Our target is a DUF3870 domain-containing protein from Bacillales, and the sequence here may be just one domain of it. The site is a face of β-strands, bordered by loops and a stretch of helix.

Here is the target: MGVRNDETIFCTGYSRLPDGMAAKNLYGVMGVGFEIDPESDKIVNASCTFVTNMCNDFIKSILVGHDLKNGVDLPIQKFERRYFGLGKKAIVSAIRDAYNQFEIYKSMTYAEAASE

We start from this helical minibinder of 63 residues: PSREERLERLQRRIMRRMRRVLRSRDRAAAREANNLYFYFVMRGGEPSEEFERLHQEVMEILV

The two are predicted to dock like this:
């Protein structure tokens, strides 16, 4: 269930919540985090700073086990078909931002290896 | 030290880092501090209200 190696990386993404949600969140921003096994590029844990524990559990159910080499369109489609709660669009945007950070991480790791 | 004590010490260290980030407004430092927030919660940490507020303010640097 946990990561088999002793190293994971974290990629995180952020988005602004719609104005209509201000009563539920005073700061108007939310985040999503991926904990990633860098050897397999699979998500091993995920979390959302969005208000409810149900959101965290649901996001984990969709993201954990996903191979980031395939991008994030498939888990986003699964999320969009099954989640009808508040902040849907913001959550999708945060997931894409976290994926972009993973792509940056991979490009930096490759650049470091090439410059040796 | 107990698991709860280790998480409380970690929370205080991350919060100090976040306060520095709010002064510097450095985006790379902001992302690093927010990564530590996610590490804390993914290890079962329950952030205090002040920690949540700091995290949201640091997230604003990144959006």
């Amino acid at each position: 269930m946990g990561v088999r190696n002793d190293e994971t990386i974290f990629c995180t993404g952020y988005s602004r919540l719609p104005d209509g949600m201000a009563a539920k969140n005073l700061y108007g921003v939310m985040g999503v985090g991926f904990e990633i096994d860098p050897e397999s590029d699979k998500i091993v844990n995920a979390s959302c700073t969005f208000v409810t524990n149900m959101c965290n559990d649901f996001i984990k159910s969709i993201l954990v086990g996903h191979d980031l080499k395939n991008g994030v369109d498939l888990p986003i489609q699964k999320f969009e078909r099954r989640y009808f709660g508040l902040g849907k669009k913001a959550i999708v945007s945060a997931i894409r931002d976290a994926y972009n950070q993973f792509e940056i991480y991979k490009s930096m790791t490759y650049a470091e290896a090439a410059s040796e | 030290p107990s698991r709860e004590e280790r998480l409380e010490r970690l929370q205080r260290r991350i919060m100090r880092r976040m306060r520095r980030v709010l002064r510097s407004r450095d985006r790379a430092a902001a992302r690093e501090a927010n990564n530590l927030y996610f590490y804390f919660v993914m290890r079962g940490g329950e952030p205090s209200e002040e920690f949540e507020r700091l995290h949201q303010e640091v997230m604003e640097i990144l959006v």

Every structure we discuss is predicted, and every effect on binding is computed from the modelled interface, not measured.

The binder meets the target with its second and third helices. From helix 2, F38, Y39 and M42 lie on the target's strands, while R31, N35 and R43 make polar contacts. From helix 3 and the tail, M59, L62 and V63 gather around the target's Y14. We compare each mutant with the parent, meaning the best design so far.

## Mutant 1: N34→V

The helix 2 substitution N34→V is predicted to weaken binding to the target. In the parent, this asparagine rests against the target's Y14. With valine, the binder has no reliable placement, so we have no new contacts to inspect. Valine branches close to the backbone and is a mediocre helix former, so it may fit awkwardly beside the tyrosine ring. We keep the parent.

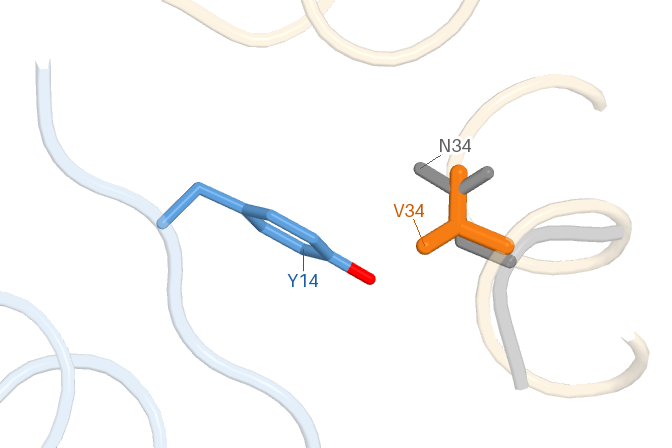
N34→V beside the target's Y14, with the old side chain in gray, the new one in orange and target residues in blue. In every panel, a dashed line is a polar contact in that particular model; the text goes by what most predictions agree on, which may be fewer bonds.

## Mutant 2: R13→E and E57→Y

Computationally, the binder carrying R13→E and E57→Y binds more favorably than the parent. Position 13 is in helix 1 and position 57 in helix 3, and neither makes a consistent contact with the target, before or after. The contacts don't explain the gain, and we can't assign it to either substitution alone. Both go forward in the new parent.

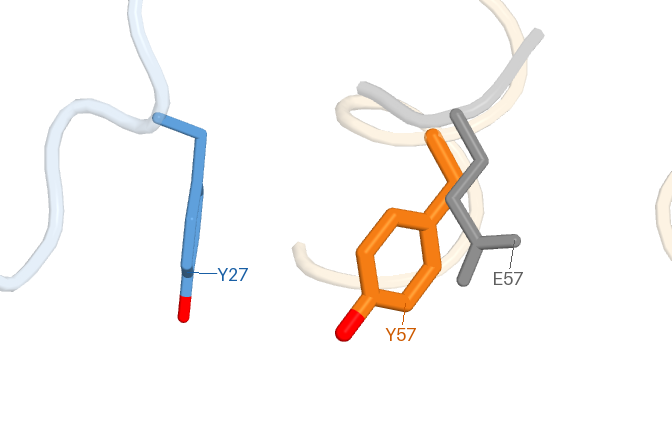
The binder's E57→Y, shown with the target's Y27.

## Mutant 3: R31→K

Introducing R31→K into the binder decreases its predicted affinity. From helix 2, the arginine hydrogen-bonds to the backbone of the target's T12 and leans on its Q101. Lysine loses that bond and only grazes Q101, and a new hydrogen bond from the binder's Q56 to the backbone of the target's V29 doesn't make up the difference. Positive charge alone seems unable to stand in for arginine here. R31 stays.

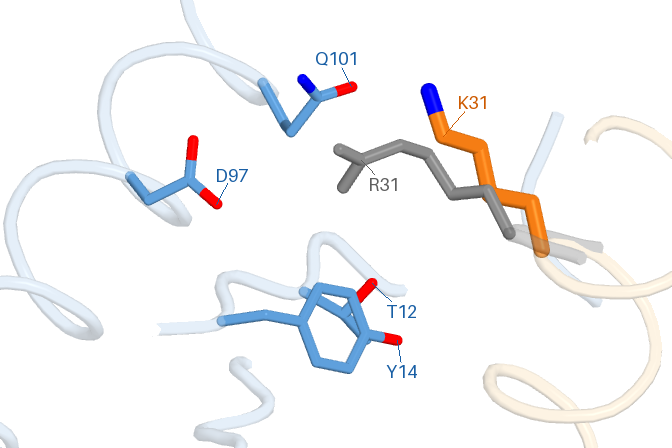
R31→K among the target's T12, Y14, D97 and Q101.

## Mutant 4: N34→H and F38→V

Introduced together into helix 2, N34→H and F38→V are a large setback for predicted binding. In the parent, N34 touches the target's Y14, while F38 spreads across T12, Y14, G31, V32, G33, S47 and T49 of the target. The mutant yields no trustworthy complex.

Notice those target glycines. Lacking side chains, they leave room on the sheet for a broad ring, and valine is probably too short to fill it. The histidine may also contribute, and we keep neither substitution.

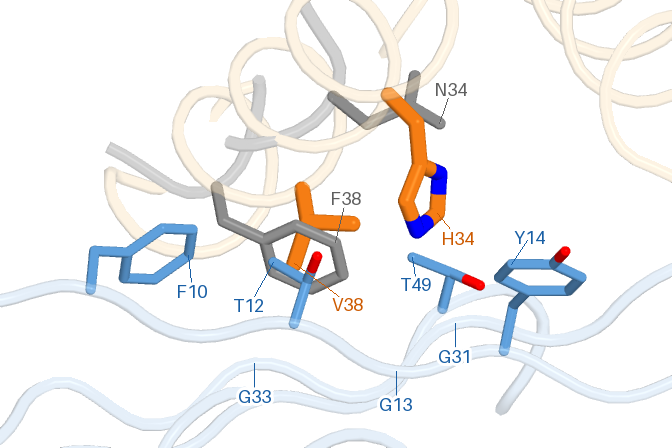
N34→H and F38→V with the target's F10, T12, G13, Y14, G31, G33 and T49.

## Mutant 5: A28→E

In the A28→E mutant, modelled binding is about as strong as in the parent. Neither alanine nor glutamate at this helix 2 position keeps any contact with the target, so the added charge presumably has little to act on. The parent is unchanged.

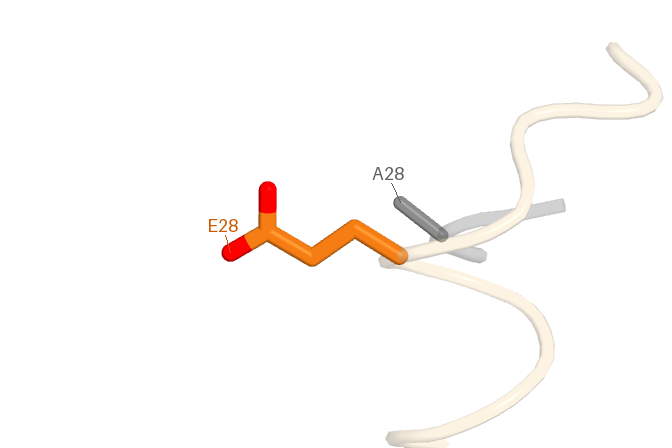
A28→E in the binder, with no target residue near enough to draw.

## Mutant 6: L62→A

Near the end of helix 3, L62→A greatly weakens predicted binding. The leucine sits against the target's Y14, and with alanine the binder can no longer be placed with confidence. This is a single substitution, so we know where the loss originates. The likely reason is that alanine removes hydrophobic cover from the tyrosine, though leucine may also support the binder's own fold. We retain L62.

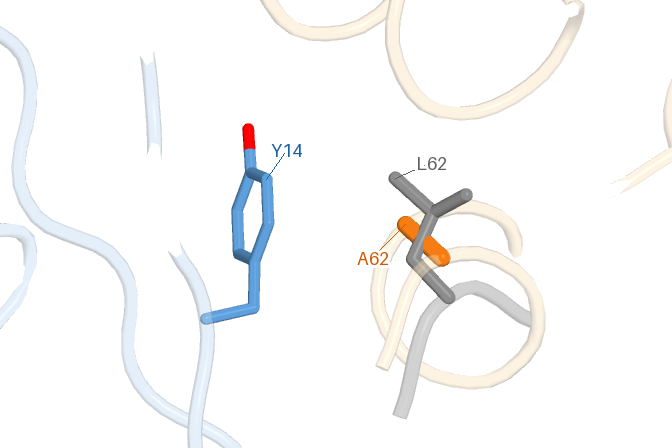
L62→A next to the target's Y14.

## Mutant 7: F38→V and L62→Y

In the computation, the binder carrying F38→V and L62→Y binds far less favorably than the parent. We have altered both the ring that covers the target's strands and the leucine that meets its Y14, and no dependable binding arrangement emerges. Valine may leave a hollow, and tyrosine may be too bulky for the leucine's place. We can't separate the two, and both are dropped.

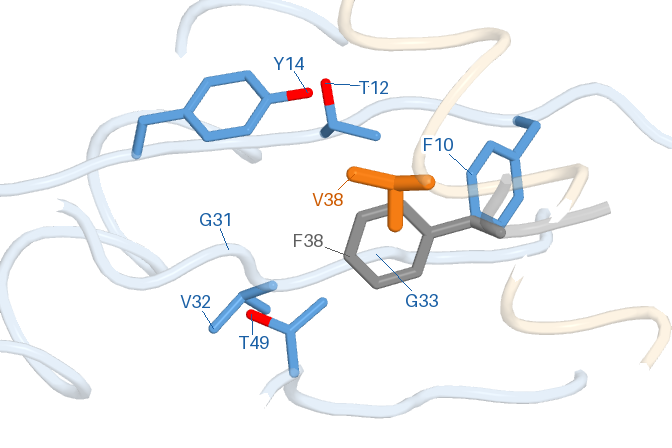
F38→V over the target's F10, T12, Y14, G31, V32, G33 and T49.

## Mutant 8: H55→M

Putting H55→M into helix 3 increases the binder's predicted affinity. Histidine only brushes the target's T49, and methionine does the same, so the contacts offer no clear explanation. Perhaps a flexible, nonpolar side chain settles more comfortably at this edge of the interface than a polar ring. M55 joins the parent.

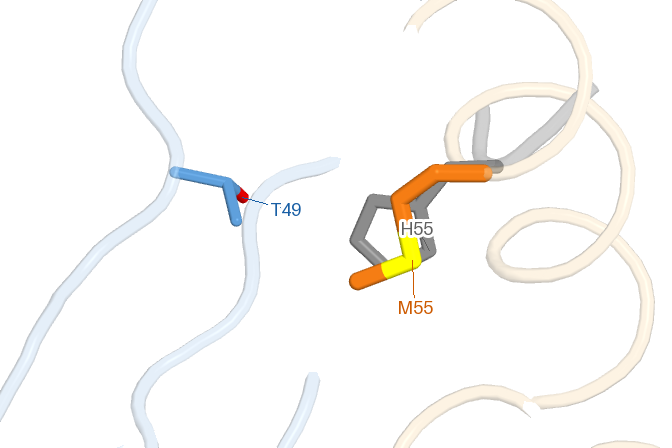
H55→M beside the target's T49.

## Mutant 9: R31→I

Introduced into this binder, R31→I sets predicted binding back. The arginine's hydrogen bond to the backbone of the target's T12 disappears, along with its packing against Q101, and isoleucine makes no lasting contact of its own. The cost plausibly comes from losing those interactions with nothing gained in return. We stay with arginine.

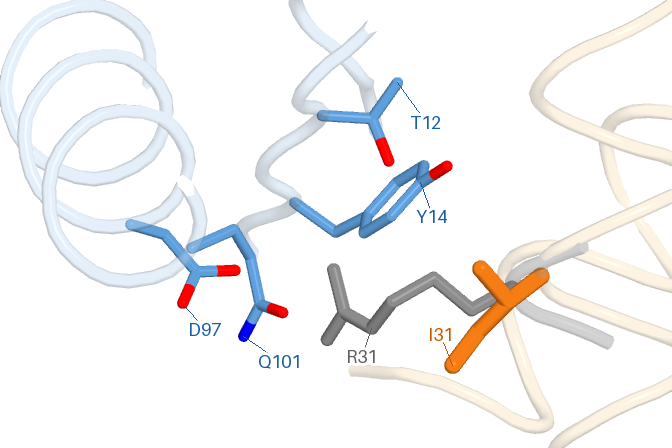
R31→I with the target's T12, Y14, D97 and Q101.

## Mutant 10: M55→S

In the M55→S mutant, the modelled association with the target is weaker than in the parent. Serine gives up methionine's light touch on the target's T49. Farther along helix 3, the binder's E60 also loses its salt bridge to the target's R16. A small polar residue may support this helix and its packing less well than a long nonpolar one. Methionine remains.

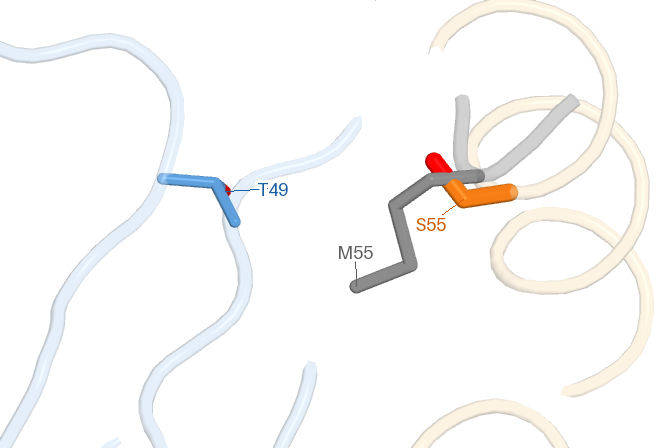
M55→S near the target's T49.

## Mutant 11: N35→I and M59→K

The paired substitutions N35→I and M59→K are predicted to weaken binding sharply. In the parent, N35 in helix 2 hydrogen-bonds to the target's T12, and M59 in helix 3 nestles among the target's Y14, V29, M30 and T49. How the mutant would sit is uncertain. Isoleucine's side chain cannot make that hydrogen bond, and lysine would bring a charge into a largely nonpolar patch. Either could be responsible, and neither goes forward.

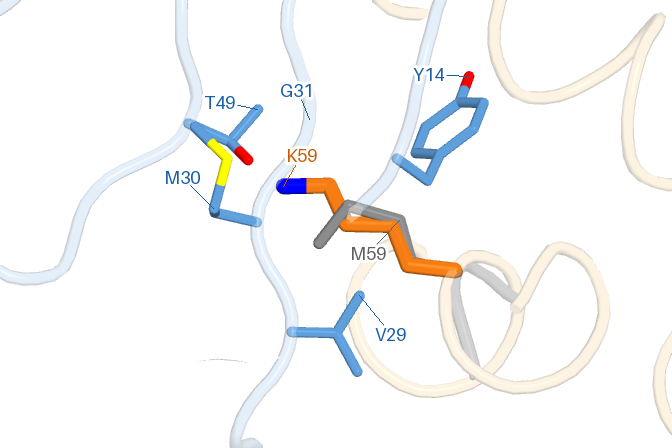
M59→K, with the mutant laid onto the parent's pose, among the target's Y14, V29, M30, G31 and T49.

## Mutant 12: R31→T

Computationally, the binder carrying R31→T binds comparably to the parent. Threonine keeps neither the hydrogen bond to the target's T12 backbone nor the contact with Q101, and the binder's N35 loses its own bond to T12. Elsewhere, though, the binder's N34 gains a hydrogen bond to the target's Y14, and its V63 comes against the target's R16.

Those gains may offset the losses, although the contacts don't tell us why threonine permits this when lysine and isoleucine don't. Arginine appears replaceable, but with no advantage to threonine, the parent keeps R31.

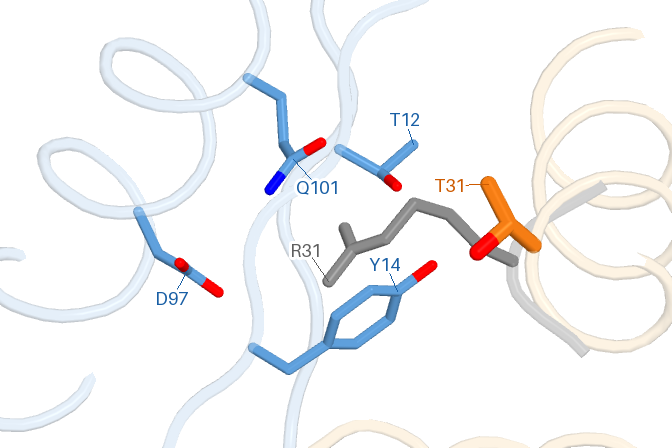
R31→T alongside the target's T12, Y14, D97 and Q101.

## Mutant 13: N34→G

Introducing N34→G raises the binder's computed affinity. Asparagine lay against the target's Y14, whereas glycine only skims T12 and Y14. Meanwhile, the binder's M55 gains packing against that same tyrosine.

Glycine usually costs a helix some stability, so why would it help? One reading is that space is tight here, and removing the side chain lets Y14 and helix 3 fit together better. That would also agree with valine's poor result at this position. G34 becomes part of the parent.

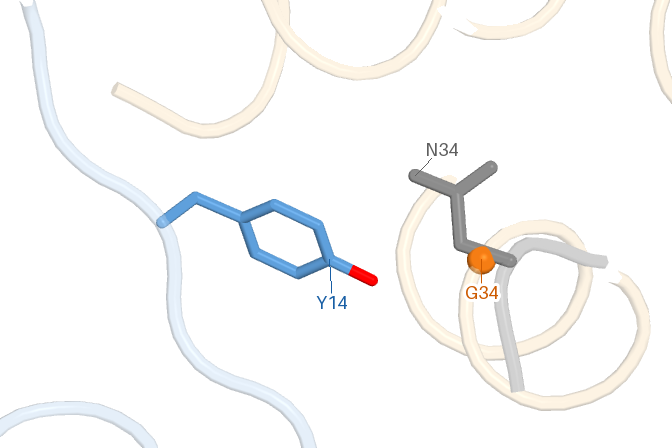
N34→G beside the target's Y14.

## Mutant 14: M59→I

Introduced into helix 3, M59→I is a roughly neutral change for predicted binding. Isoleucine still meets the target's Y14 and V29, but trades M30 and T49 for F50. The binder's M55 also reaches F50, and its Q56 reaches V29. Against that, the binder's E60 loses its salt bridge to the target's R16, and its V63 leaves V29. The patch seems to accommodate another hydrophobic shape by redistributing contacts. We continue with M59.

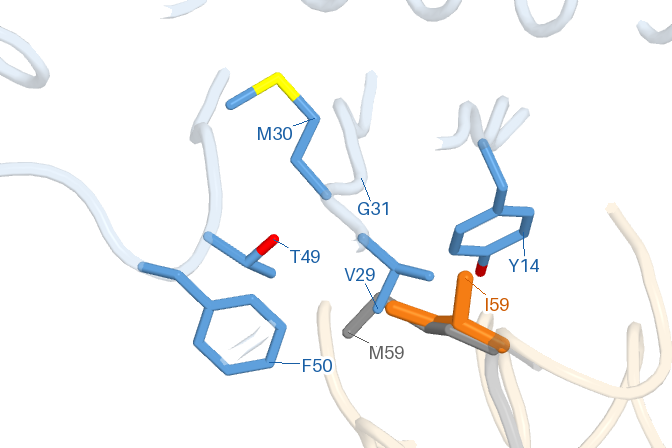
M59→I among the target's Y14, V29, M30, G31, T49 and F50.

## Mutant 15: M55→F and V63→A

With M55→F and V63→A, binding is expected to be about as strong as in the parent. Phenylalanine keeps the contact with the target's Y14 and adds T49. At the binder's tail, alanine holds on to the target's S15, R16 and V29 but no longer reaches Y14. The binder's F38 also loses touch with Y14, and the salt bridge from its E60 to R16 is gone.

Both substitutions could be harmless, or one could cancel the other. The parent stands.

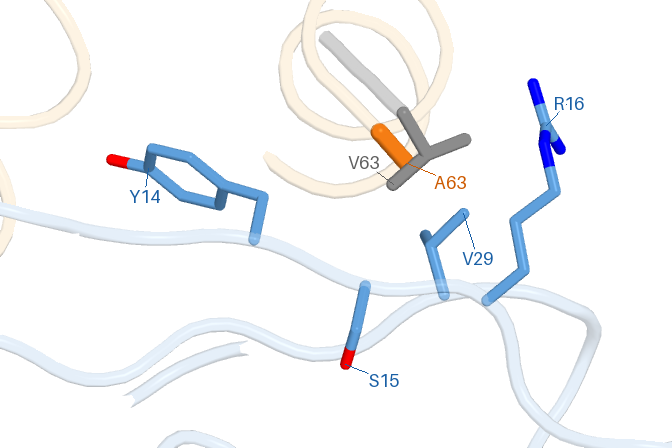
V63→A with the target's Y14, S15, R16 and V29.

## Mutant 16: V63→R

At the binder's C-terminus, V63→R severely weakens predicted binding. Valine tucks against the target's Y14, S15, R16 and V29. Arginine retains only R16 and V29, and brings its positive charge close to that of R16. A new contact between the binder's M59 and the target's F50 doesn't rescue it. Since the mutant with alanine here also lost Y14 and held level, albeit with a second substitution, charge repulsion is the likelier cause. We keep valine.

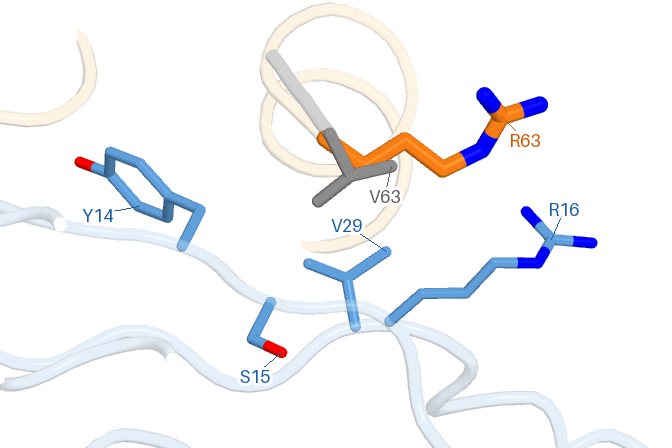
V63→R with the target's Y14, S15, R16 and V29.

## What this target wants

The best design overall is mutant 13, which carries R13→E, N34→G, H55→M and E57→Y. It is predicted to bind far better than the starting design, and its interface is modelled with confidence.

Here is its sequence: PSREERLERLQREIMRRMRRVLRSRDRAAAREAGNLYFYFVMRGGEPSEEFERLMQYVMEILV

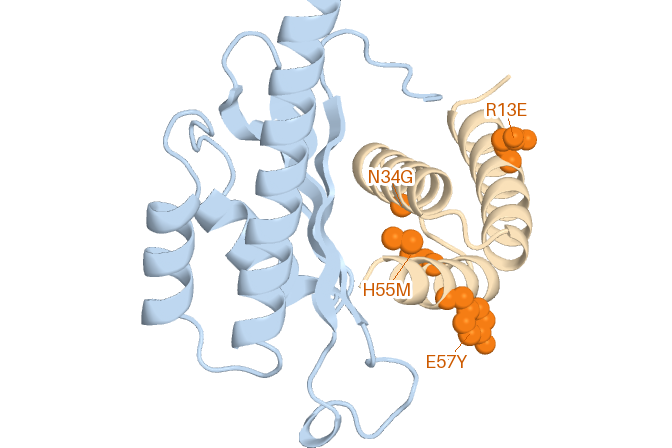
The whole final complex, with the target in pale blue, the binder in pale orange and the side chains that differ from the start as orange spheres.

The predictions favor a binder that covers the target's strands and surrounds its Y14 with nonpolar side chains. On helix 2, F38 lies over the target's G31 and G33, with Y39 and M42 against the target's F10. An aromatic ring at 38 looks important, though it was only replaced in double mutants, and positions 39 and 42 were never varied. Around Y14, the models favor leucine at binder position 62, methionine or isoleucine at 59, a sizeable nonpolar residue such as methionine at 55, a small nonpolar one at 63, and glycine at 34.

Polar contacts line this core. The binder's R31 and N35 hydrogen-bond to the target's T12, and its Q56 to the backbone of L26. The binder's R31, R43 and E60 form salt bridges with the target's D97, E35 and R16, respectively. Some of these contacts seem negotiable, since mutants lose the T12 bonds or the R16 bridge and still hold level.

The predictions argue against lysine or isoleucine at binder position 31, valine at 34 and serine at 55, and they suggest caution about a charge at 59. The clearest warnings are against shrinking L62 to alanine and against placing a positive side chain at 63, beside the target's R16.